Reading the interface of a minibinder, substitution by substitution

An isoleucine near the end of a target helix offers a binder both a branched, nonpolar side chain to cover and a backbone carbonyl to hydrogen-bond. It belongs to the retrotransposon gag domain-containing protein of Thelohanellus kitauei.

The target sequence, possibly a single domain: MLMESMTQLFSNANHVPAFEHFDPAKEEFGSYHKRLEHHFSSHGIIHEVDKKSRMLSWVGSATFSLLEKLLPKLHSEGTYEDLIKALSDFYGKAIHYIHARVEFNRCCLKPSQTYREWVAELRAIAKRCRFVCPNSSCQCSLVDENIRDAIIIRSPHRDIQAALLQKKAPTFEQALSIAEVMVITSRTINVIENEEPVLQVNKLDPKDSPNG

The starting minibinder, 93 residues long: MSKRRSDERKLEAILEQIEIFAEKGEHFAQRRADFLAEIREEAEEAEESGDEEAQEELREFEERLLAFFADQGEFFVERLKELQAAVSSFLKS

Modelled complex:
Amino acid sequence: MLMESMTQLFSNANHVPAFEHFDPAKEEFGSYHKRLEHHFSSHGIIHEVDKKSRMLSWVGSATFSLLEKLLPKLHSEGTYEDLIKALSDFYGKAIHYIHARVEFNRCCLKPSQTYREWVAELRAIAKRCRFVCPNSSCQCSLVDENIRDAIIIRSPHRDIQAALLQKKAPTFEQALSIAEVMVITSRTINVIENEEPVLQVNKLDPKDSPNG
Amino acid sequence: MSKRRSDERKLEAILEQIEIFAEKGEHFAQRRADFLAEIREEAEEAEESGDEEAQEELREFEERLLAFFADQGEFFVERLKELQAAVSSFLKS
Repeated sequence: MLMESMTQLFSNANHVPAFEHFDPAKEEFGSYHKRLEHHFSSHGIIHEVDKKSRMLSWVGSATFSLLEKLLPKLHSEGTYEDLIKALSDFYGKAIHYIHARVEFNRCCLKPSQTYREWVAELRAIAKRCRFVCPNSSCQCSLVDENIRDAIIIRSPHRDIQAALLQKKAPTFEQALSIAEVMVITSRTINVIENEEPVLQVNKLDPKDSPNG
Repeated sequence: MSKRRSDERKLEAILEQIEIFAEKGEHFAQRRADFLAEIREEAEEAEESGDEEAQEELREFEERLLAFFADQGEFFVERLKELQAAVSSFLKS
């Protein structure tokens, strides 16, 4: 009776094929976790203690070492959910929003792009940047301030930058309106001045002042 | 009225004036281009017909129009630059 039960326990443990190790260069951890859950489900592994033990044995030595650093009490107090959270936090959230902030800071006004189109592009990236108040009880968004600063710092138009870099800091709405209007103004000035007809050198009576 | 709302209305008025004058300046530039094209087309017709008196009259007329357009252009540019400076002055205060 006891010997058959122990034999069945060991036989059941040996029927589940090993799962591949996690390689962060090949896939995101969220995808690996979903595939691991399917492997557990298809082989009837449902208990969290069993999932923890199998994940630790399959995940690979690099990820195992990382988990020991992230969770110093891994073996005594760590749960399967703690493993998932630690790796998800390490690979997913931190890297994701930092990458989005890099994209945000690299996004410059393109040659044929209006300021409103540039702001729309910046705002789309900003959704992933976590521009929020660090106090969790504060619901303030910092998106508009970051976009305002992007306009001031990265505008290719020096006259617009000079206008916006004064003692009185503009709001986001003011910065955008000023930039749009000053682009229109500079374009109009350029059209008037650069499409002005020039006197021909071959005229016999150049630049005599007309009685006006 | 709060000071913040009064300041916002002052900026909005300046920006609105810039939009008005920029639109008028663009219309001016388009009318300048259109009118000069008409004069030059008439000058081509006078040249093809060999009408030397018409050729001279059109040349003199074009010179006067160029001077008038230069004065008008300077007015728009100067006004637009003054309004741009008003934005900077608002932000300094």

That isoleucine is target Ile192, and the binder's two helices lie mainly along the stretch from Gln174 to Glu193. Each round tests substitutions against the parent sequence, meaning the best design so far. All structures and binding outcomes here are computer predictions, not measurements.

Round 1. If we introduce L11E in binder helix 1, should we expect the binder to improve?

Prediction: No, expect a decline. Leu11 rests against target Gln174 and Ile178, whereas the Glu11 variant cannot be placed reliably. A carboxylate is probably a poor cover for the nonpolar Ile178. The parent sequence stays.

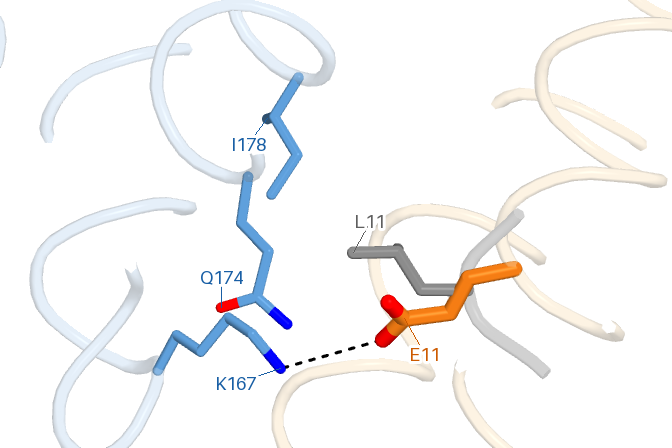
L11E, with the old side chain in gray, the new one in orange and target Lys167, Gln174 and Ile178 in blue. These views use one predicted model apiece and draw its polar contacts as dashes; the text goes by what most predictions agree on, which may be fewer bonds.

Round 2. What would you expect if R32K/V77I/L80H were applied to the binder?

Prediction: Expect much weaker binding. Arg32 in helix 1 hydrogen-bonds to the backbone of target Val191 and Ile192 and leans on Ile192. In helix 2, Val77 meets target Ile189, Ile192 and Glu193, while Leu80 covers Thr185, Thr188 and Ile189. The variant has no dependable binding geometry and is dropped. Lysine may miss the hydrogen bonds, or histidine may be too polar, but these effects cannot be separated.

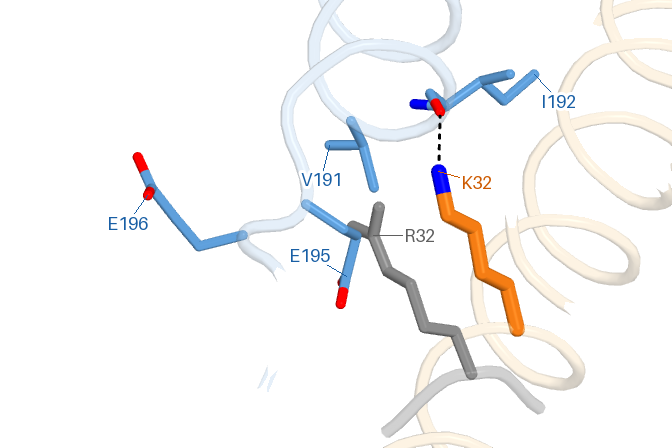
R32K beside target Val191, Ile192, Glu195 and Glu196.

Round 3. Is the binder predicted to be worse after G25M than the parent sequence?

Prediction: Yes, it is expected to bind far worse. Gly25 in helix 1 only grazes target Thr188 and Ile192, and with methionine no convincing complex forms. The faint contact may mark a close approach that leaves little room for a side chain. Glycine stays.

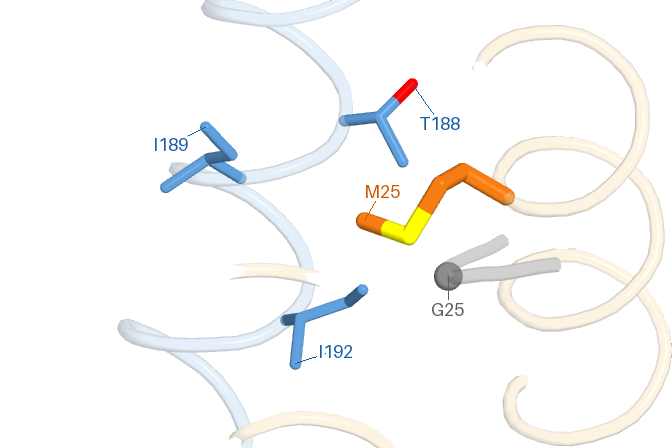
G25M near target Thr188, Ile189 and Ile192.

Round 4. Would swapping the parent sequence for the R32E variant improve the design?

Prediction: No, expect a large setback. This isolates binder Arg32, and without it the binder's position becomes uncertain. Glutamate cannot donate hydrogen bonds to the carbonyls of target Val191 and Ile192, and nearby Glu195 and Glu196 may repel it. Arginine is retained.

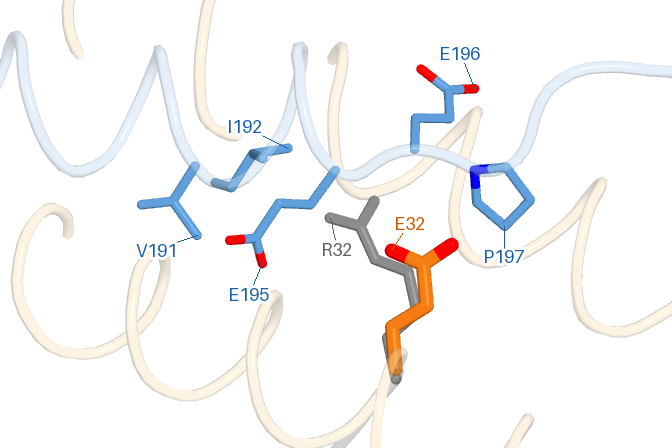
R32E laid onto the earlier design's pose, with target Val191, Ile192, Glu195, Glu196 and Pro197.

Round 5. If we introduce R32Q/A86G/L91A, should we expect an improvement?

Prediction: No, expect a steep decline. Besides removing Arg32, this shortens Leu91 in helix 2, which lies against target Gln166 and Ile178 and shares a backbone hydrogen bond with Lys168. Binder Ala86 has no lasting target contact, though glycine can loosen a helix. No reliable complex emerges, any of the substitutions could contribute, and none is kept.

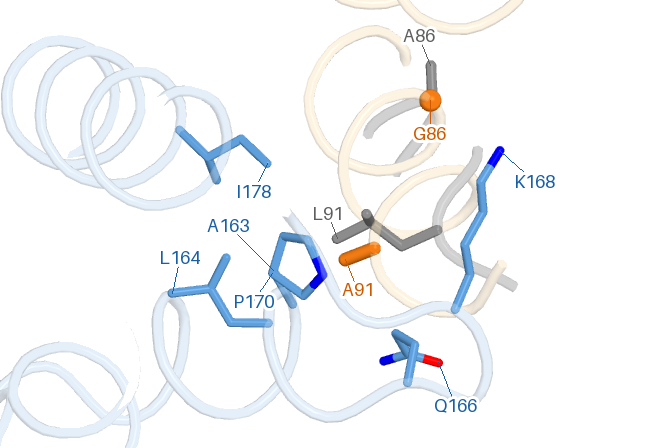
L91A and A86G laid onto the earlier design's pose, with target Ala163, Leu164, Gln166, Lys168 and Ile178.

Round 6. What would you expect from applying R32H to the binder?

Prediction: Expect much weaker binding. Arginine's contacts with target Val191 and Ile192 give way to an ill-defined complex. Histidine can donate a hydrogen bond, but it is shorter and mostly uncharged. Every replacement tried here is consistent with a need for arginine's reach and its guanidinium group, so Arg32 remains.

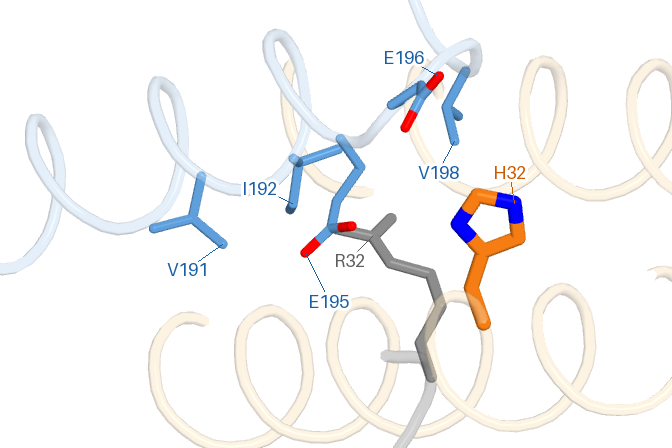
R32H with target Val191, Ile192, Glu195, Glu196 and Val198.

Round 7. Does G25W make a worse predicted binder than the parent sequence?

Prediction: Yes, computed binding is far worse. Where glycine skims target Thr188 and Ile192, tryptophan leaves the binder without a clear fit. A flexible chain and a rigid ring both fare badly, which suggests that bulk itself is the problem. Gly25 stays.

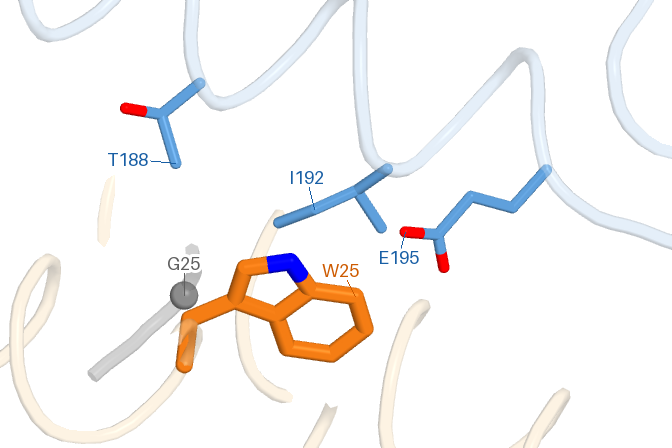
G25W near target Thr188, Ile192 and Glu195.

Round 8. Would trading the parent sequence for the L11Q variant help?

Prediction: No, expect a setback. Leucine's packing against target Gln174 and Ile178 is again replaced by an uncertain arrangement. Glutamine is neutral, so charge alone is unlikely to explain round 1, and lost nonpolar surface fits both results. Leu11 is kept.

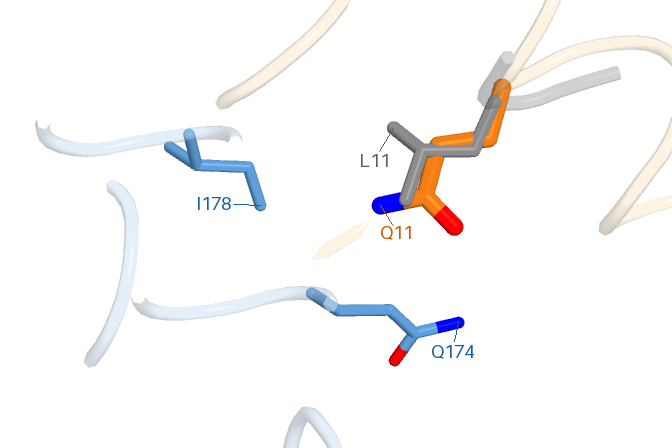
L11Q laid onto the earlier design's pose, with target Gln174 and Ile178.

Round 9. If we introduce L15R in helix 1, should the binder improve?

Prediction: No, expect no meaningful change. Leu15 touches target Ser177, Ile178 and Val181. Arginine keeps the Val181 contact and hydrogen-bonds to Ser177, but brings its positive charge near target Arg116. Elsewhere, binder Arg32 loses its hydrogen bond to Val191, and binder Lys81 its salt bridge to Glu193. Gains and losses may offset each other, and the parent sequence stands.

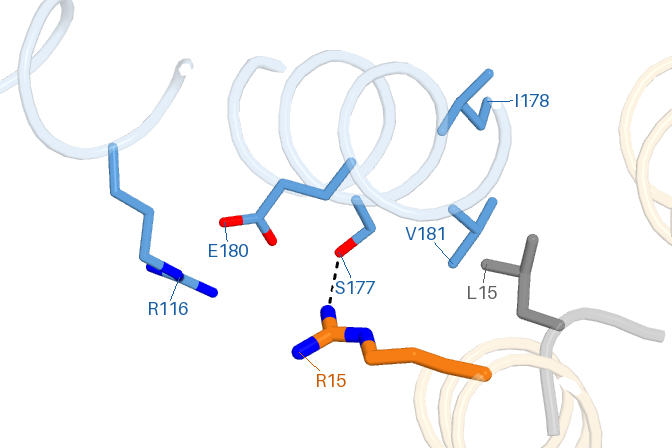
L15R among target Arg116, Ser177, Ile178, Glu180 and Val181.

Round 10. What would you expect if E26L were applied to helix 1?

Prediction: Expect stronger binding. Glu26 lies against target Thr188, and leucine keeps that contact while also reaching Val191. The methyl groups of threonine and valine probably suit a hydrocarbon neighbor better than a carboxylate. E26L enters the parent sequence.

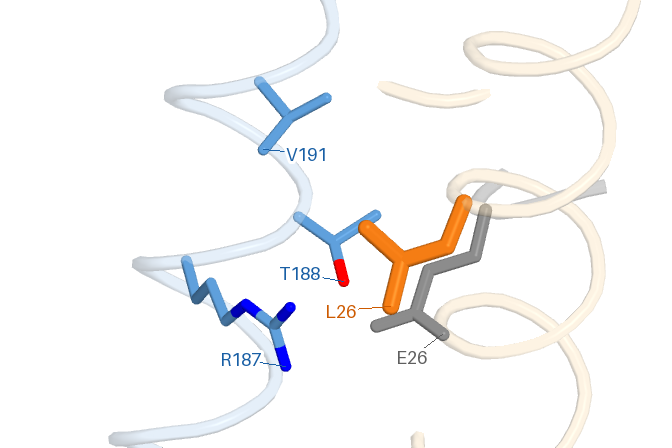
E26L beside target Arg187, Thr188 and Val191.

Round 11. Is the binder predicted to be worse after R40Q?

Prediction: No, it is expected to bind about the same. Arg40 in helix 1 hydrogen-bonds to the backbone of target Val198, beyond the end of the target helix, while glutamine merely brushes Gln200. That outlying bond seems to contribute little. The parent sequence keeps Arg40.

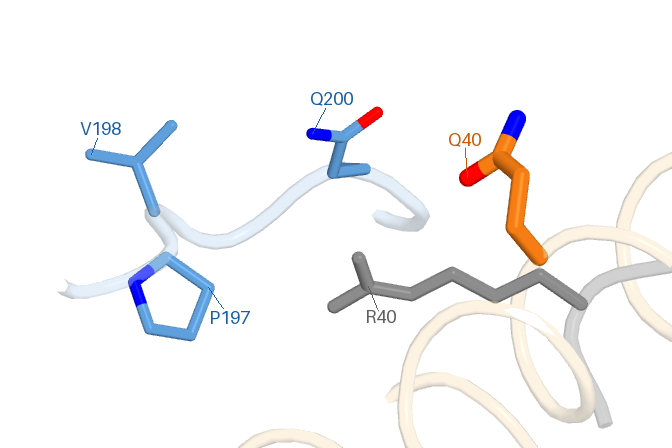
R40Q near target Pro197, Val198 and Gln200.

Round 12. Would swapping the parent sequence for the F90W variant improve the design?

Prediction: Yes, expect an improvement. Phe90 in helix 2 scarcely reaches target Gln174, but tryptophan settles against Lys167, Gln174 and Ile178. Its larger ring probably spans a gap that phenylalanine leaves open. Neighboring binder Leu91 also trades its contact with target Gln166 for Ala163. F90W is carried forward.

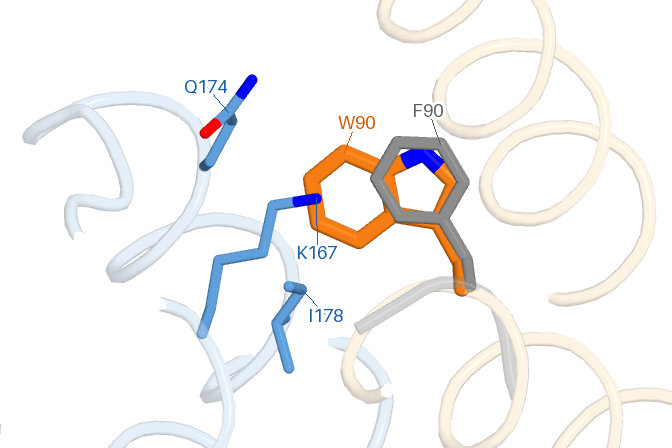
F90W with target Lys167, Gln174 and Ile178.

Round 13. If we introduce R40K, should we expect the binder to improve?

Prediction: No, expect essentially no change. Arg40 now touches target Gln200 as well as bonding to the Val198 backbone, and lysine retains only a glancing contact with Gln200. Binder Glu62 gains a hydrogen bond to the Gln200 backbone, while binder Arg32 loses touch with Glu196. Position 40 again appears tolerant, and the substitution is not adopted.

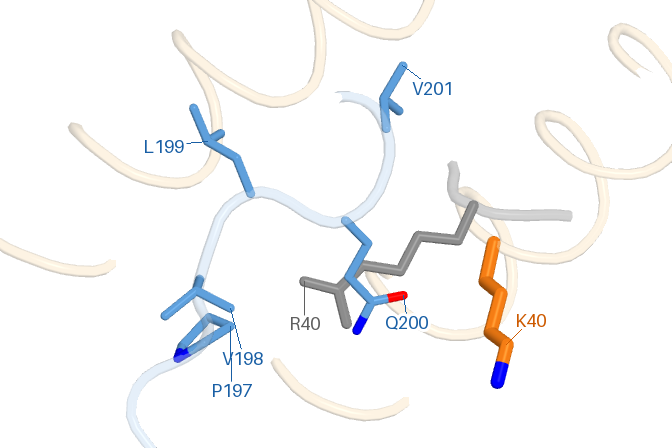
R40K along target Pro197, Val198, Leu199, Gln200 and Val201.

Round 14. What would you expect from applying A22V/E56R/S88H?

Prediction: Expect stronger binding. In helix 1, Ala22 only grazes target Ile184 and Thr188, whereas valine sits against Ile184. In helix 2, Ser88 hardly meets target Gln166, whereas histidine rests on Met182. Position 56 makes no consistent target contact with either side chain.

Binder Gln84 also picks up packing on target Met182 and a hydrogen bond to Ser186. Binder Arg32 exchanges contacts with Glu196 and Pro197 for Glu195, and binder Leu26 leaves Val191. Better coverage of nonpolar side chains may explain the gain, but no single substitution can be credited. All three are kept.

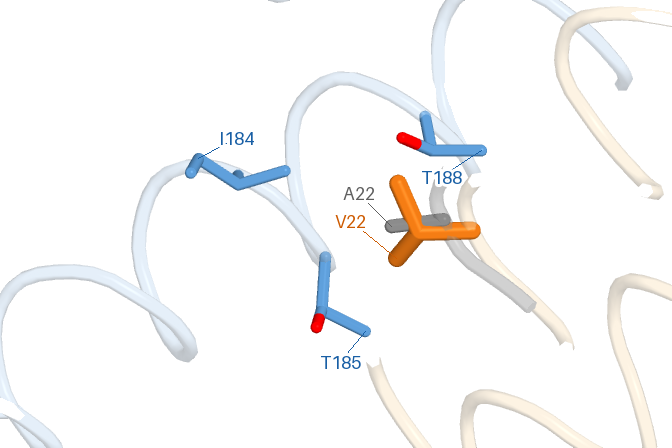
A22V beside target Ile184, Thr185 and Thr188.

Round 15. Is the binder predicted to be worse after K81I than the parent sequence?

Prediction: Yes, modelled binding is far worse. Lys81 in helix 2 lies across target Ile189 and forms a salt bridge with Glu193. Isoleucine makes no lasting contact, and the binder sits differently. A short, branched chain probably cannot replace lysine's reach and charge. The salt bridge disappears in round 9 at no net cost, so its loss may not be the whole explanation. Lys81 stays.

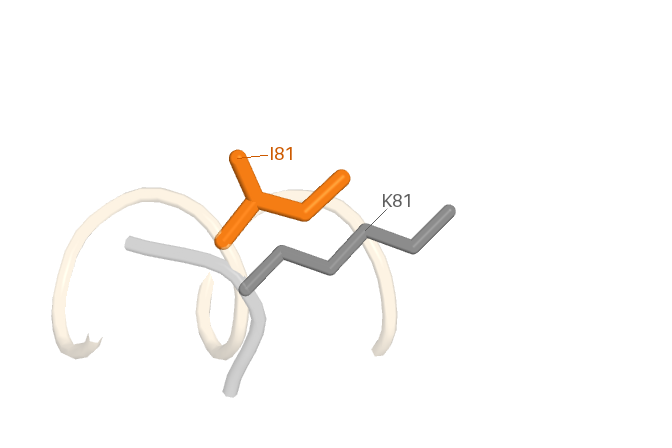
K81I, with the old binder laid onto the new pose.

The best design overall comes from round 14. It carries A22V/E26L/E56R/S88H/F90W and is predicted to bind far better than the start, with a confidently modelled interface.

Its sequence: MSKRRSDERKLEAILEQIEIFVEKGLHFAQRRADFLAEIREEAEEAEESGDEEAQRELREFEERLLAFFADQGEFFVERLKELQAAVHSWLKS

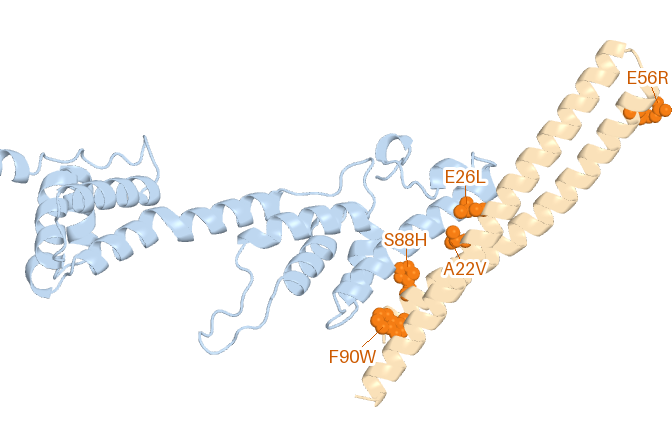
The whole final complex, with the target in pale blue, the binder in pale orange and side chains that differ from the start as orange spheres.

The predictions favor a largely nonpolar binder face along the target helix. Binder Leu11, Val87, Trp90 and Leu91 surround target Ile178, binder Leu15 and Ile18 cover Val181, and binder Phe28, Val77 and Leu80 cover the patch around Ile189 and Ile192. Leucine at 26 and tryptophan at 90 each help individually, while Val22 on target Ile184 and His88 on target Met182 are supported only as part of a group.

Near the end of that helix, the predictions favor long, basic side chains: Arg32 to bond with the backbone of target Val191 and Ile192, and Lys81 to cross Ile189 and pair with Glu193. They argue against replacing either, adding bulk at binder Gly25 or making position 11 polar. Binder positions 15 and 40 accept the substitutions tried, with no predicted gain.